# Shaping a nanobody against a bacterial PIN domain protein

The target, a bacterial PIN domain-containing protein: MGKKYLIDSNCIIDFCNGKLPAPARELFFAIEQPVISVITQIEVLGFEIAERKEEKLLNDFISIATILPLNLPVALKTIEIKKRARIKLPDAVIAATALHVNSILLTRNVSDFKHIAGLKLQNPWDL

The starting nanobody (VHH): QVQLQESGGGLVQAGGSLRLSCAASGNTNSLFLMGWYRQAPGKEREFVAAIISSGFTAYADSVKGRFTISRDNAKNTVYLQMNSLKPEDTAVYYCASGFRRYWGQGTQVTVSS

This is the structural model for those sequences.
């Protein structure tokens, strides 16, 4: 209880669509305040969503989340990550954001991030 | 900006049932996720059950099979049906919305042996 998470886009989508296994759903319900990168907001809402109910669910989740900006401190951390790892820019921003706020990055794609020094990772499917 | 009002608490014999209600008003986006928590004297507040607006639910292990959470989206109300009550269920029960951002005042449930 009190662990701080930065939640990636696939985890949000799977939570809202009911696809997470029970331990992962319980983790989400225990979160005091969902926190996401602005990149995650863009990824979740930036594509045409065919089903109106799914779109409303995702919008509602995003509306109550704390959205962390790509500000100068995060940008500087992103630059450092990009110098030391082969990582796509959106993922580098997400990793930098998690480091900046000392949060566990909740992601199914642990392999994309595992080489980033100091980054705490949790795959909700391994709970 | 969201107001939550619990009702339905009371005194009940072990093995009995109660139905709690939580009526919400205000910011409807925070009603995406609503839940019940409880706090016994001298203990930390603990998770009981939660439901999202699509209907997916979660329960604490201690209440699975005995408690059922449901919601009426038209009334912005969430319910907790509590069956097979035990003395260890005695607590103040709190409704929450927006994950754990907004809280009601709580309603006392007392289960006597």
């Amino acid at each position: 209880m009190g662990k701080k998470y930065l939640i990636d886009s696939n985890c949000i989508i799977d939570f809202c669509n009911g696809k997470l296994p029970a331990p992962a759903r319980e983790l989400f319900f225990a979160i005091e305040q969902p926190v996401i990168s602005v990149i995650t907001q863009i990824e979740v809402l930036g594509f045409e969503i065919a089903e109106r109910k799914e779109e409303k669910l995702l919008n509602d989740f995003i509306s109550i989340a704390t959205i962390l900006p790509l500000n100068l401190p995060v940008a500087l951390k992103t630059i450092e990550i990009k110098k030391r790892a082969r990582i796509k820019l959106p993922d580098a921003v997400i990793a930098a954001t998690a480091l900046h706020v000392n949060s566990i990055l909740l992601t199914r794609n642990v392999s994309d991030f595992k080489h980033i020094a100091g980054l705490k990772l949790q795959n909700p499917w391994d709970l | 900006q969201v107001q939550l009002q619990e009702s339905g608490g009371g005194l009940v014999q072990a093995g009995g049932s109660l139905r709690l209600s939580c009526a919400a008003s205000g910011n409807t986006n925070s009603l995406f996720l609503m839940g019940w928590y409880r706090q016994a004297p001298g203990k930390e507040r603990e998770f009981v059950a939660a439901i999202i607006s699509s209907g997916f639910t979660a329960y604490a292990d201690s209440v699975k099979g005995r408690f059922t959470i449901s919601r009426d989206n038209a009334k912005n109300t969430v319910y907790l049906q509590m069956n097979s009550l035990k003395p260890e269920d005695t607590a103040v029960y709190y409704c929450a919305s927006g994950f754990r951002r907004y809280w009601g005042q709580g309603t006392q449930v007392t289960v006597s042996s």

The site is largely helical. Target F15, F29, L57, F61 and I64 offer a hydrophobic surface, accompanied by polar target residues such as R25, E32, D60 and S63. All structures and binding effects here come from computation, and none has been measured in a laboratory.

Numbering runs sequentially along each chain and follows no antibody scheme. Residues belong to the binder unless marked as the target's. Each mutant is built on the working design, the best one so far.

## 1. I52->F

Q: I52 in CDR2 rests against target F15, C16 and F29. Would the I52->F mutant be a stronger or a weaker candidate for binding the target?

A: Stronger, the prediction suggests, and F52 is kept. The ring holds on to target F15 and C16 and trades target F29 for L57. Its broader face probably covers this hydrophobic patch better.

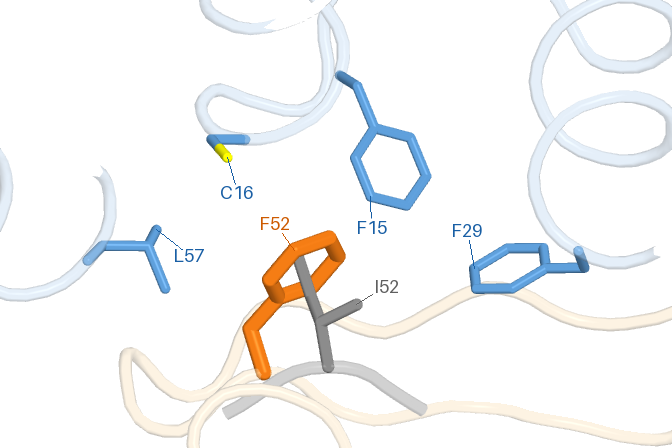
I52->F near target F15, C16, F29 and L57, with the old side chain gray, the new one orange and target residues blue. Throughout, dashed lines are the polar contacts of just the one model drawn; the text counts only contacts that most of the models share.

## 2. F32->N

Q: F32 in CDR1 touches target L57, D60, F61 and I64. Is the F32->N mutant a stronger or weaker binder than the working design?

A: Much stronger, as modelled, so N32 is carried forward. It still touches target D60 and I64 and adds a hydrogen bond to target S63. Other contacts shift too: S53 gains a hydrogen bond to target D60, and L33 moves from target F15 and F29 to I64. A side chain with a polar group may suit this partly polar spot better than phenylalanine does.

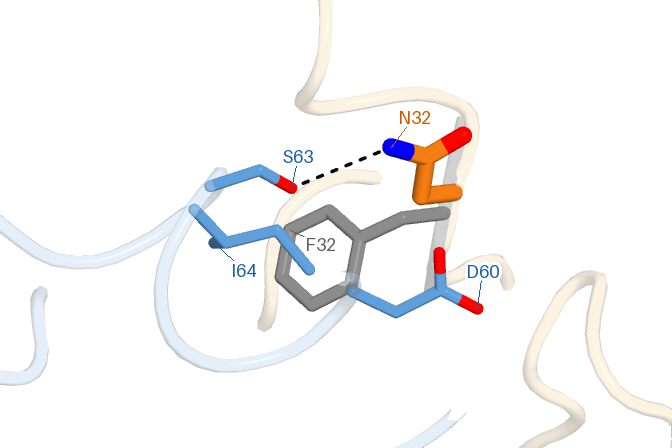
F32->N near target D60, S63 and I64, with the old binder laid onto the new pose.

## 3. A58->F

Q: A58 in CDR2 contacts only target F29. Which better describes the A58->F mutant: a stronger binder than the working design, or a weaker one?

A: A stronger predicted binder, and F58 joins the working design. The ring reaches target F15 and R25 as well as F29, probably covering surface that alanine's methyl group leaves open.

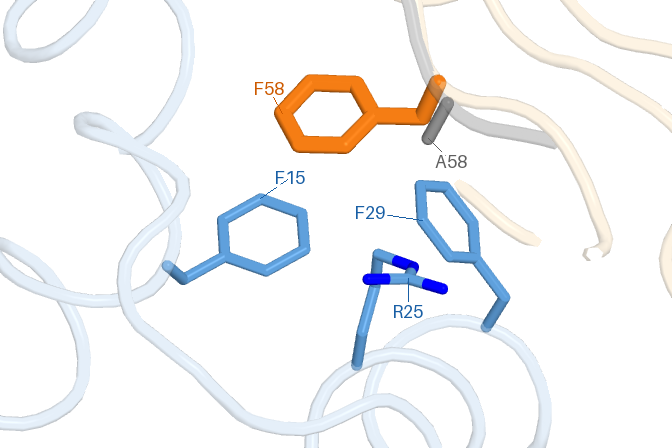
A58->F beside target F15, R25 and F29.

## 4. F56->I

Q: F56 in CDR2 lies against target K53 and L57. Would F56->I make a stronger or a weaker candidate?

A: Neither; it is predicted to be equivalent, and F56 stays. Isoleucine touches the same two residues, which suggests that this contact needs no aromatic ring.

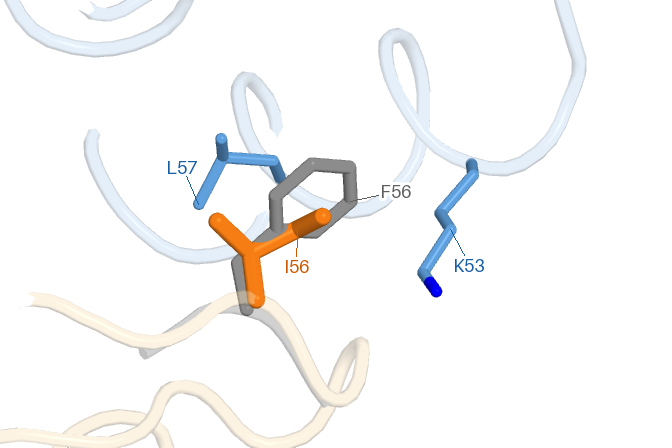
F56->I beside target K53 and L57.

## 5. F56->Y

Q: F56->Y adds a hydroxyl to the same ring that meets target K53 and L57. Is this mutant a stronger or weaker binder than the working design?

A: Neither; it is computed to be about on par, and is not adopted. Tyrosine keeps both contacts, and its hydroxyl apparently finds no useful partner.

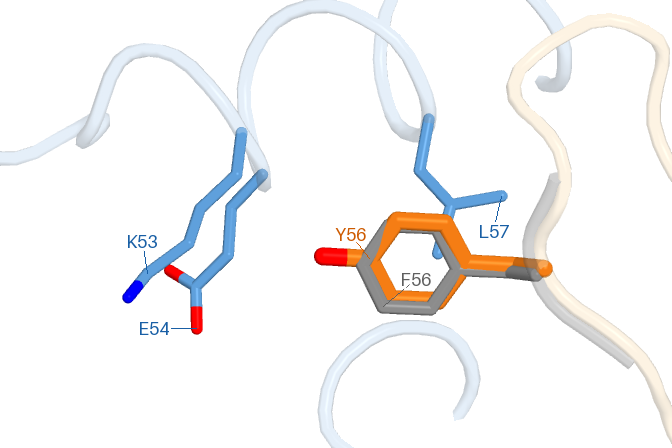
F56->Y beside target K53, E54 and L57.

## 6. N32->Y

Q: N32 in CDR1 touches target D60 and I64 and hydrogen-bonds to target S63. Which better describes N32->Y: a stronger binder or a weaker one?

A: Neither; its modelled binding is equivalent, so N32 remains. Tyrosine contacts all three residues without the hydrogen bond, while R101 gains hydrogen bonds to target E32 and Q33, which may compensate. Since a large ring is tolerated, bulk alone is unlikely to explain the earlier result with phenylalanine.

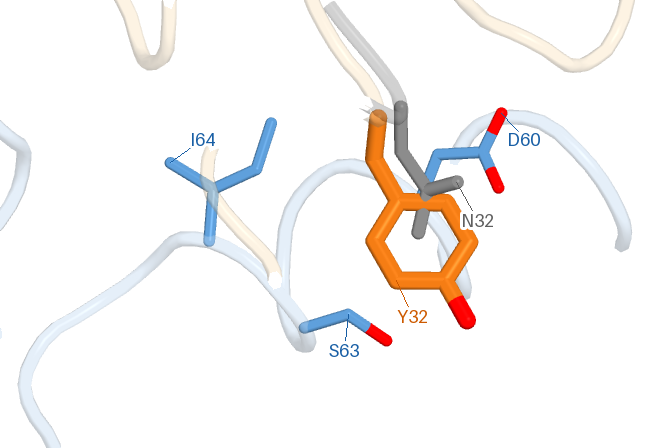
N32->Y beside target D60, S63 and I64.

## 7. G98->K

Q: G98 in CDR3 only grazes target E32 and I64. Would G98->K make a stronger or a weaker candidate?

A: Far weaker, by prediction, and G98 stays. Lysine meets target I64 but forms no salt bridge. Y37 and R100 gain packing against target F29, yet N29, N32 and F99 lose contact with target S63, D60 and F15, respectively. A long, charged side chain probably fits poorly here and unsettles the neighbouring loops.

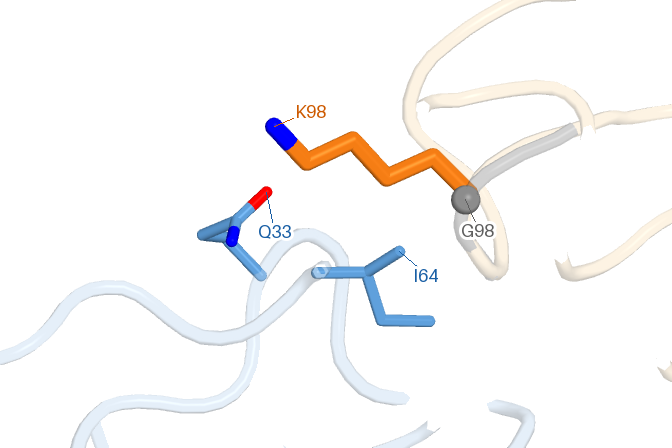
G98->K beside target Q33 and I64.

## 8. R100->D

Q: R100 in CDR3 touches target A30 and E32 and hydrogen-bonds to the target backbone at F29 and E32. Is R100->D a stronger or weaker binder than the working design?

A: Weaker, as computed, so R100 is retained. Aspartate still touches target A30, but a single backbone bond to target I31 replaces both hydrogen bonds. The likely costs are shorter reach and a negative charge near target E32.

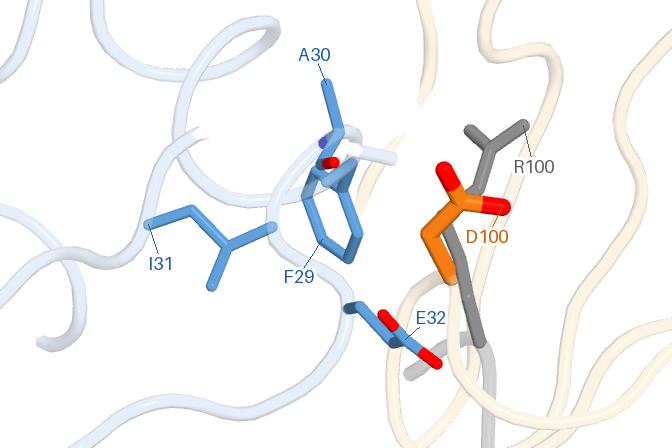
R100->D beside target F29, A30, I31 and E32.

## 9. S53->N

Q: S53 in CDR2 hydrogen-bonds to target D60. Which better describes S53->N: a stronger binder or a weaker one?

A: Neither; it is expected to bind equivalently, and S53 stays. Asparagine loses the bond and only brushes target D60. The loss may matter little because S54 also bonds to that residue.

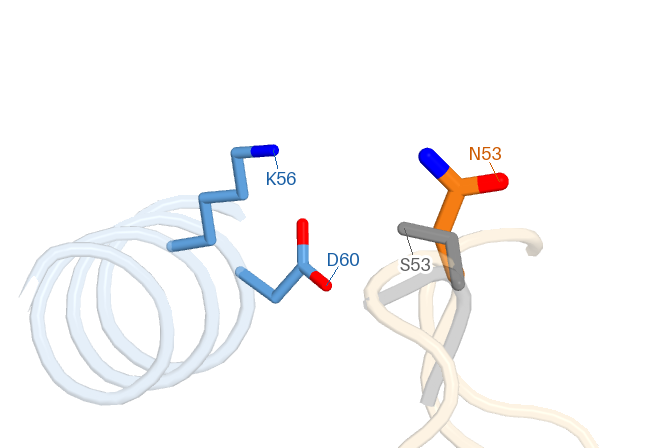
S53->N beside target K56 and D60.

## 10. L33->M

Q: L33 in CDR1 leans on target I64. Would L33->M make a stronger or a weaker candidate?

A: Neither, according to the prediction, so L33 remains. Methionine contacts target F29 instead, while F52 and R100 lose some contacts. One hydrophobic contact seems to substitute for another, though why the other losses cost so little is unclear.

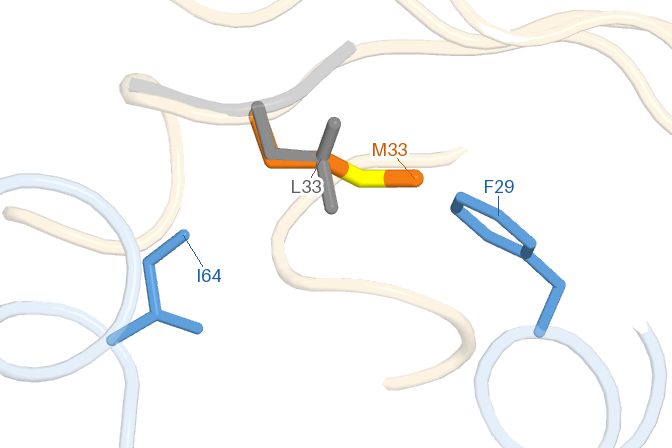
L33->M beside target F29 and I64.

## 11. F52->L

Q: F52 in CDR2 now nestles among target F15, L57, D60, F61 and I64. Is F52->L a stronger or weaker binder than the working design?

A: Weaker in the model, and F52 is retained. Leucine reaches only target L57. N32 also loses contact with target I64, and R100 loses its backbone bond to target E32. Leucine is hydrophobic but seems too small to span this patch.

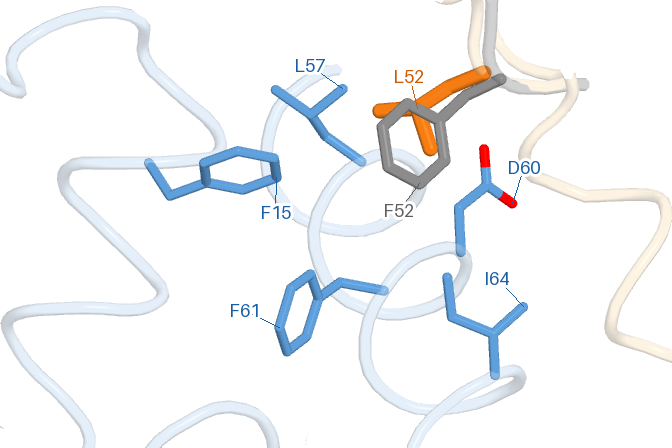
F52->L beside target F15, L57, D60, F61 and I64.

## 12. N29->T

Q: N29 in CDR1 touches target S63. Which better describes N29->T: a stronger binder or a weaker one?

A: Neither; predicted binding is about the same, and N29 stays. Threonine keeps the contact and adds a hydrogen bond to the backbone of target S63. Such a bond may do little more than replace one with water.

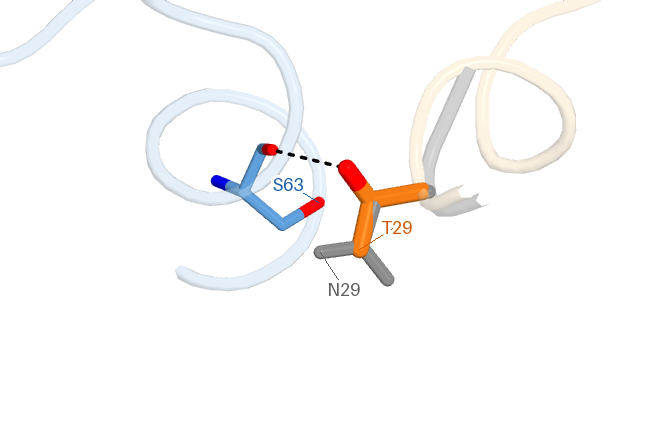
N29->T beside target S63.

## 13. F58->V

Q: F58 in CDR2 covers target F15, R25 and F29. Would F58->V make a stronger or a weaker candidate?

A: Neither; it is modelled as equivalent, so F58 remains. Valine loses target F15 but keeps target R25 and F29. A modest step up in size from alanine may be all this position needs.

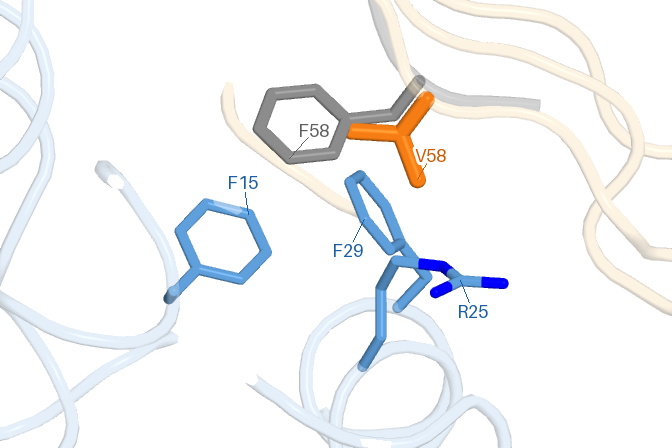
F58->V beside target F15, R25 and F29.

## 14. F52->Y

Q: F52->Y puts a hydroxyl on the CDR2 ring that contacts target F15, L57, D60, F61 and I64. Is this mutant a stronger or weaker binder than the working design?

A: Much weaker, as predicted, and F52 stays. Tyrosine retains only target L57 and D60, while S54 and R100 lose backbone hydrogen bonds to target D60 and E32. The hydroxyl is probably hard to bury among hydrophobic side chains and pushes the ring out of place.

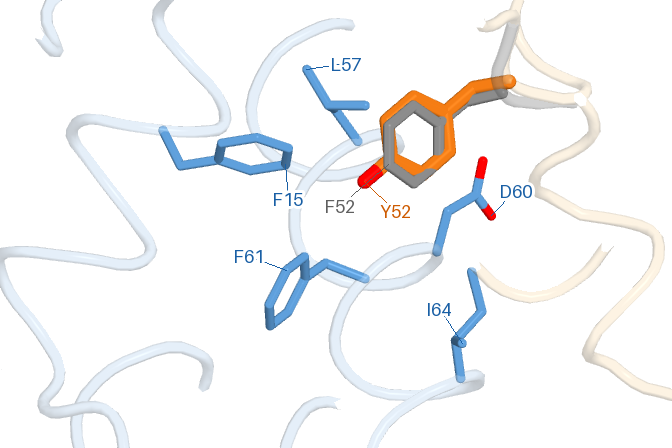
F52->Y beside target F15, L57, D60, F61 and I64.

## 15. Y59->W

Q: Y59 in CDR2 makes only glancing contact with target R25. Which better describes Y59->W: a stronger binder or a weaker one?

A: Neither; computed binding is equivalent, and Y59 remains. Tryptophan is just as peripheral, although R101 gains a hydrogen bond to target Q33. The larger ring probably lies too far away to help.

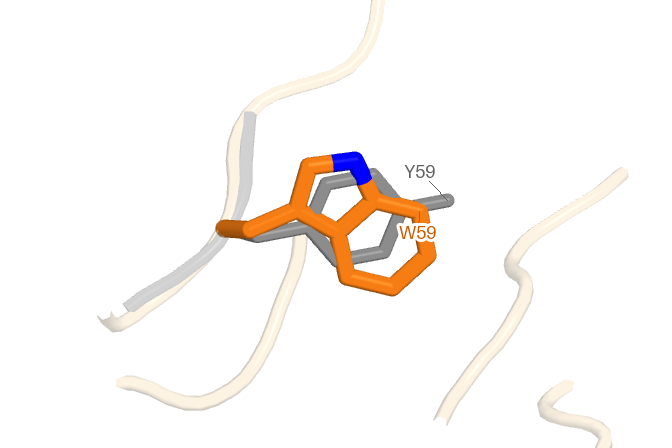
Y59->W, with no target residue close enough to be drawn.

## 16. F58->Y

Q: F58 in CDR2 rests on target F15, R25 and F29. Would F58->Y make a stronger or a weaker candidate?

A: Neither; the prediction puts it level, and F58 stays. Tyrosine packs against target F29 alone and hydrogen-bonds to the backbone of target C16, while R101 gains a backbone bond to target E32. The new bonds may offset the lost packing.

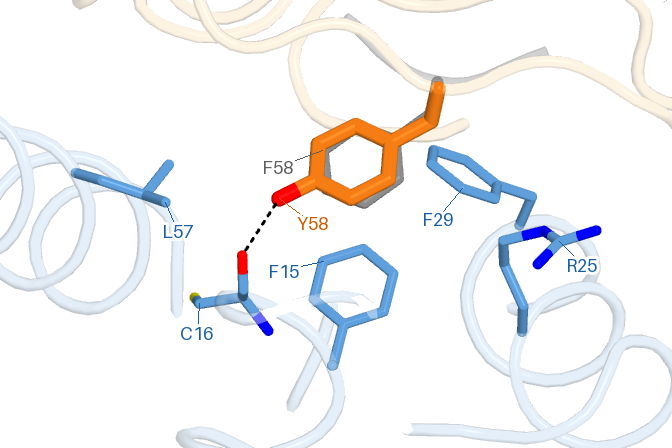
F58->Y beside target F15, C16, R25, F29 and L57.

## What this target wants

The best design carries the replacements I52->F, F32->N and A58->F, and is predicted to bind far better than the starting nanobody.

Its sequence: QVQLQESGGGLVQAGGSLRLSCAASGNTNSLNLMGWYRQAPGKEREFVAAIFSSGFTFYADSVKGRFTISRDNAKNTVYLQMNSLKPEDTAVYYCASGFRRYWGQGTQVTVSS

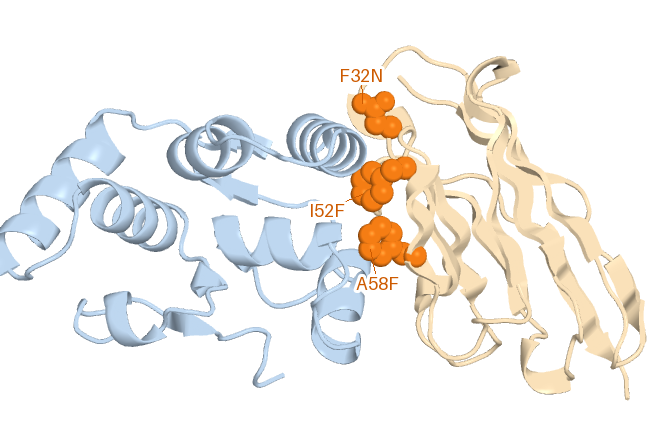
The final complex, with the target pale blue, the binder pale orange and side chains that differ from the start as orange spheres.

The predictions favor phenylalanine at binder position 52, seated among target F15, L57, F61 and I64. At 32, beside target D60 and S63, they favor a side chain with a polar group, either asparagine or tyrosine. At 58 they favor something larger than alanine against target F29, with phenylalanine, valine and tyrosine serving about equally. In CDR3 they favor keeping G98 and R100. F99 also makes broad hydrophobic contact, and Y37, F47 and A50 meet target F29, but no mutant tests their contributions.

The replacements tried at 29, 33, 53, 56 and 59 make little predicted difference. The ones to avoid are leucine at 52, aspartate at 100 and, above all, tyrosine at 52 and lysine at 98.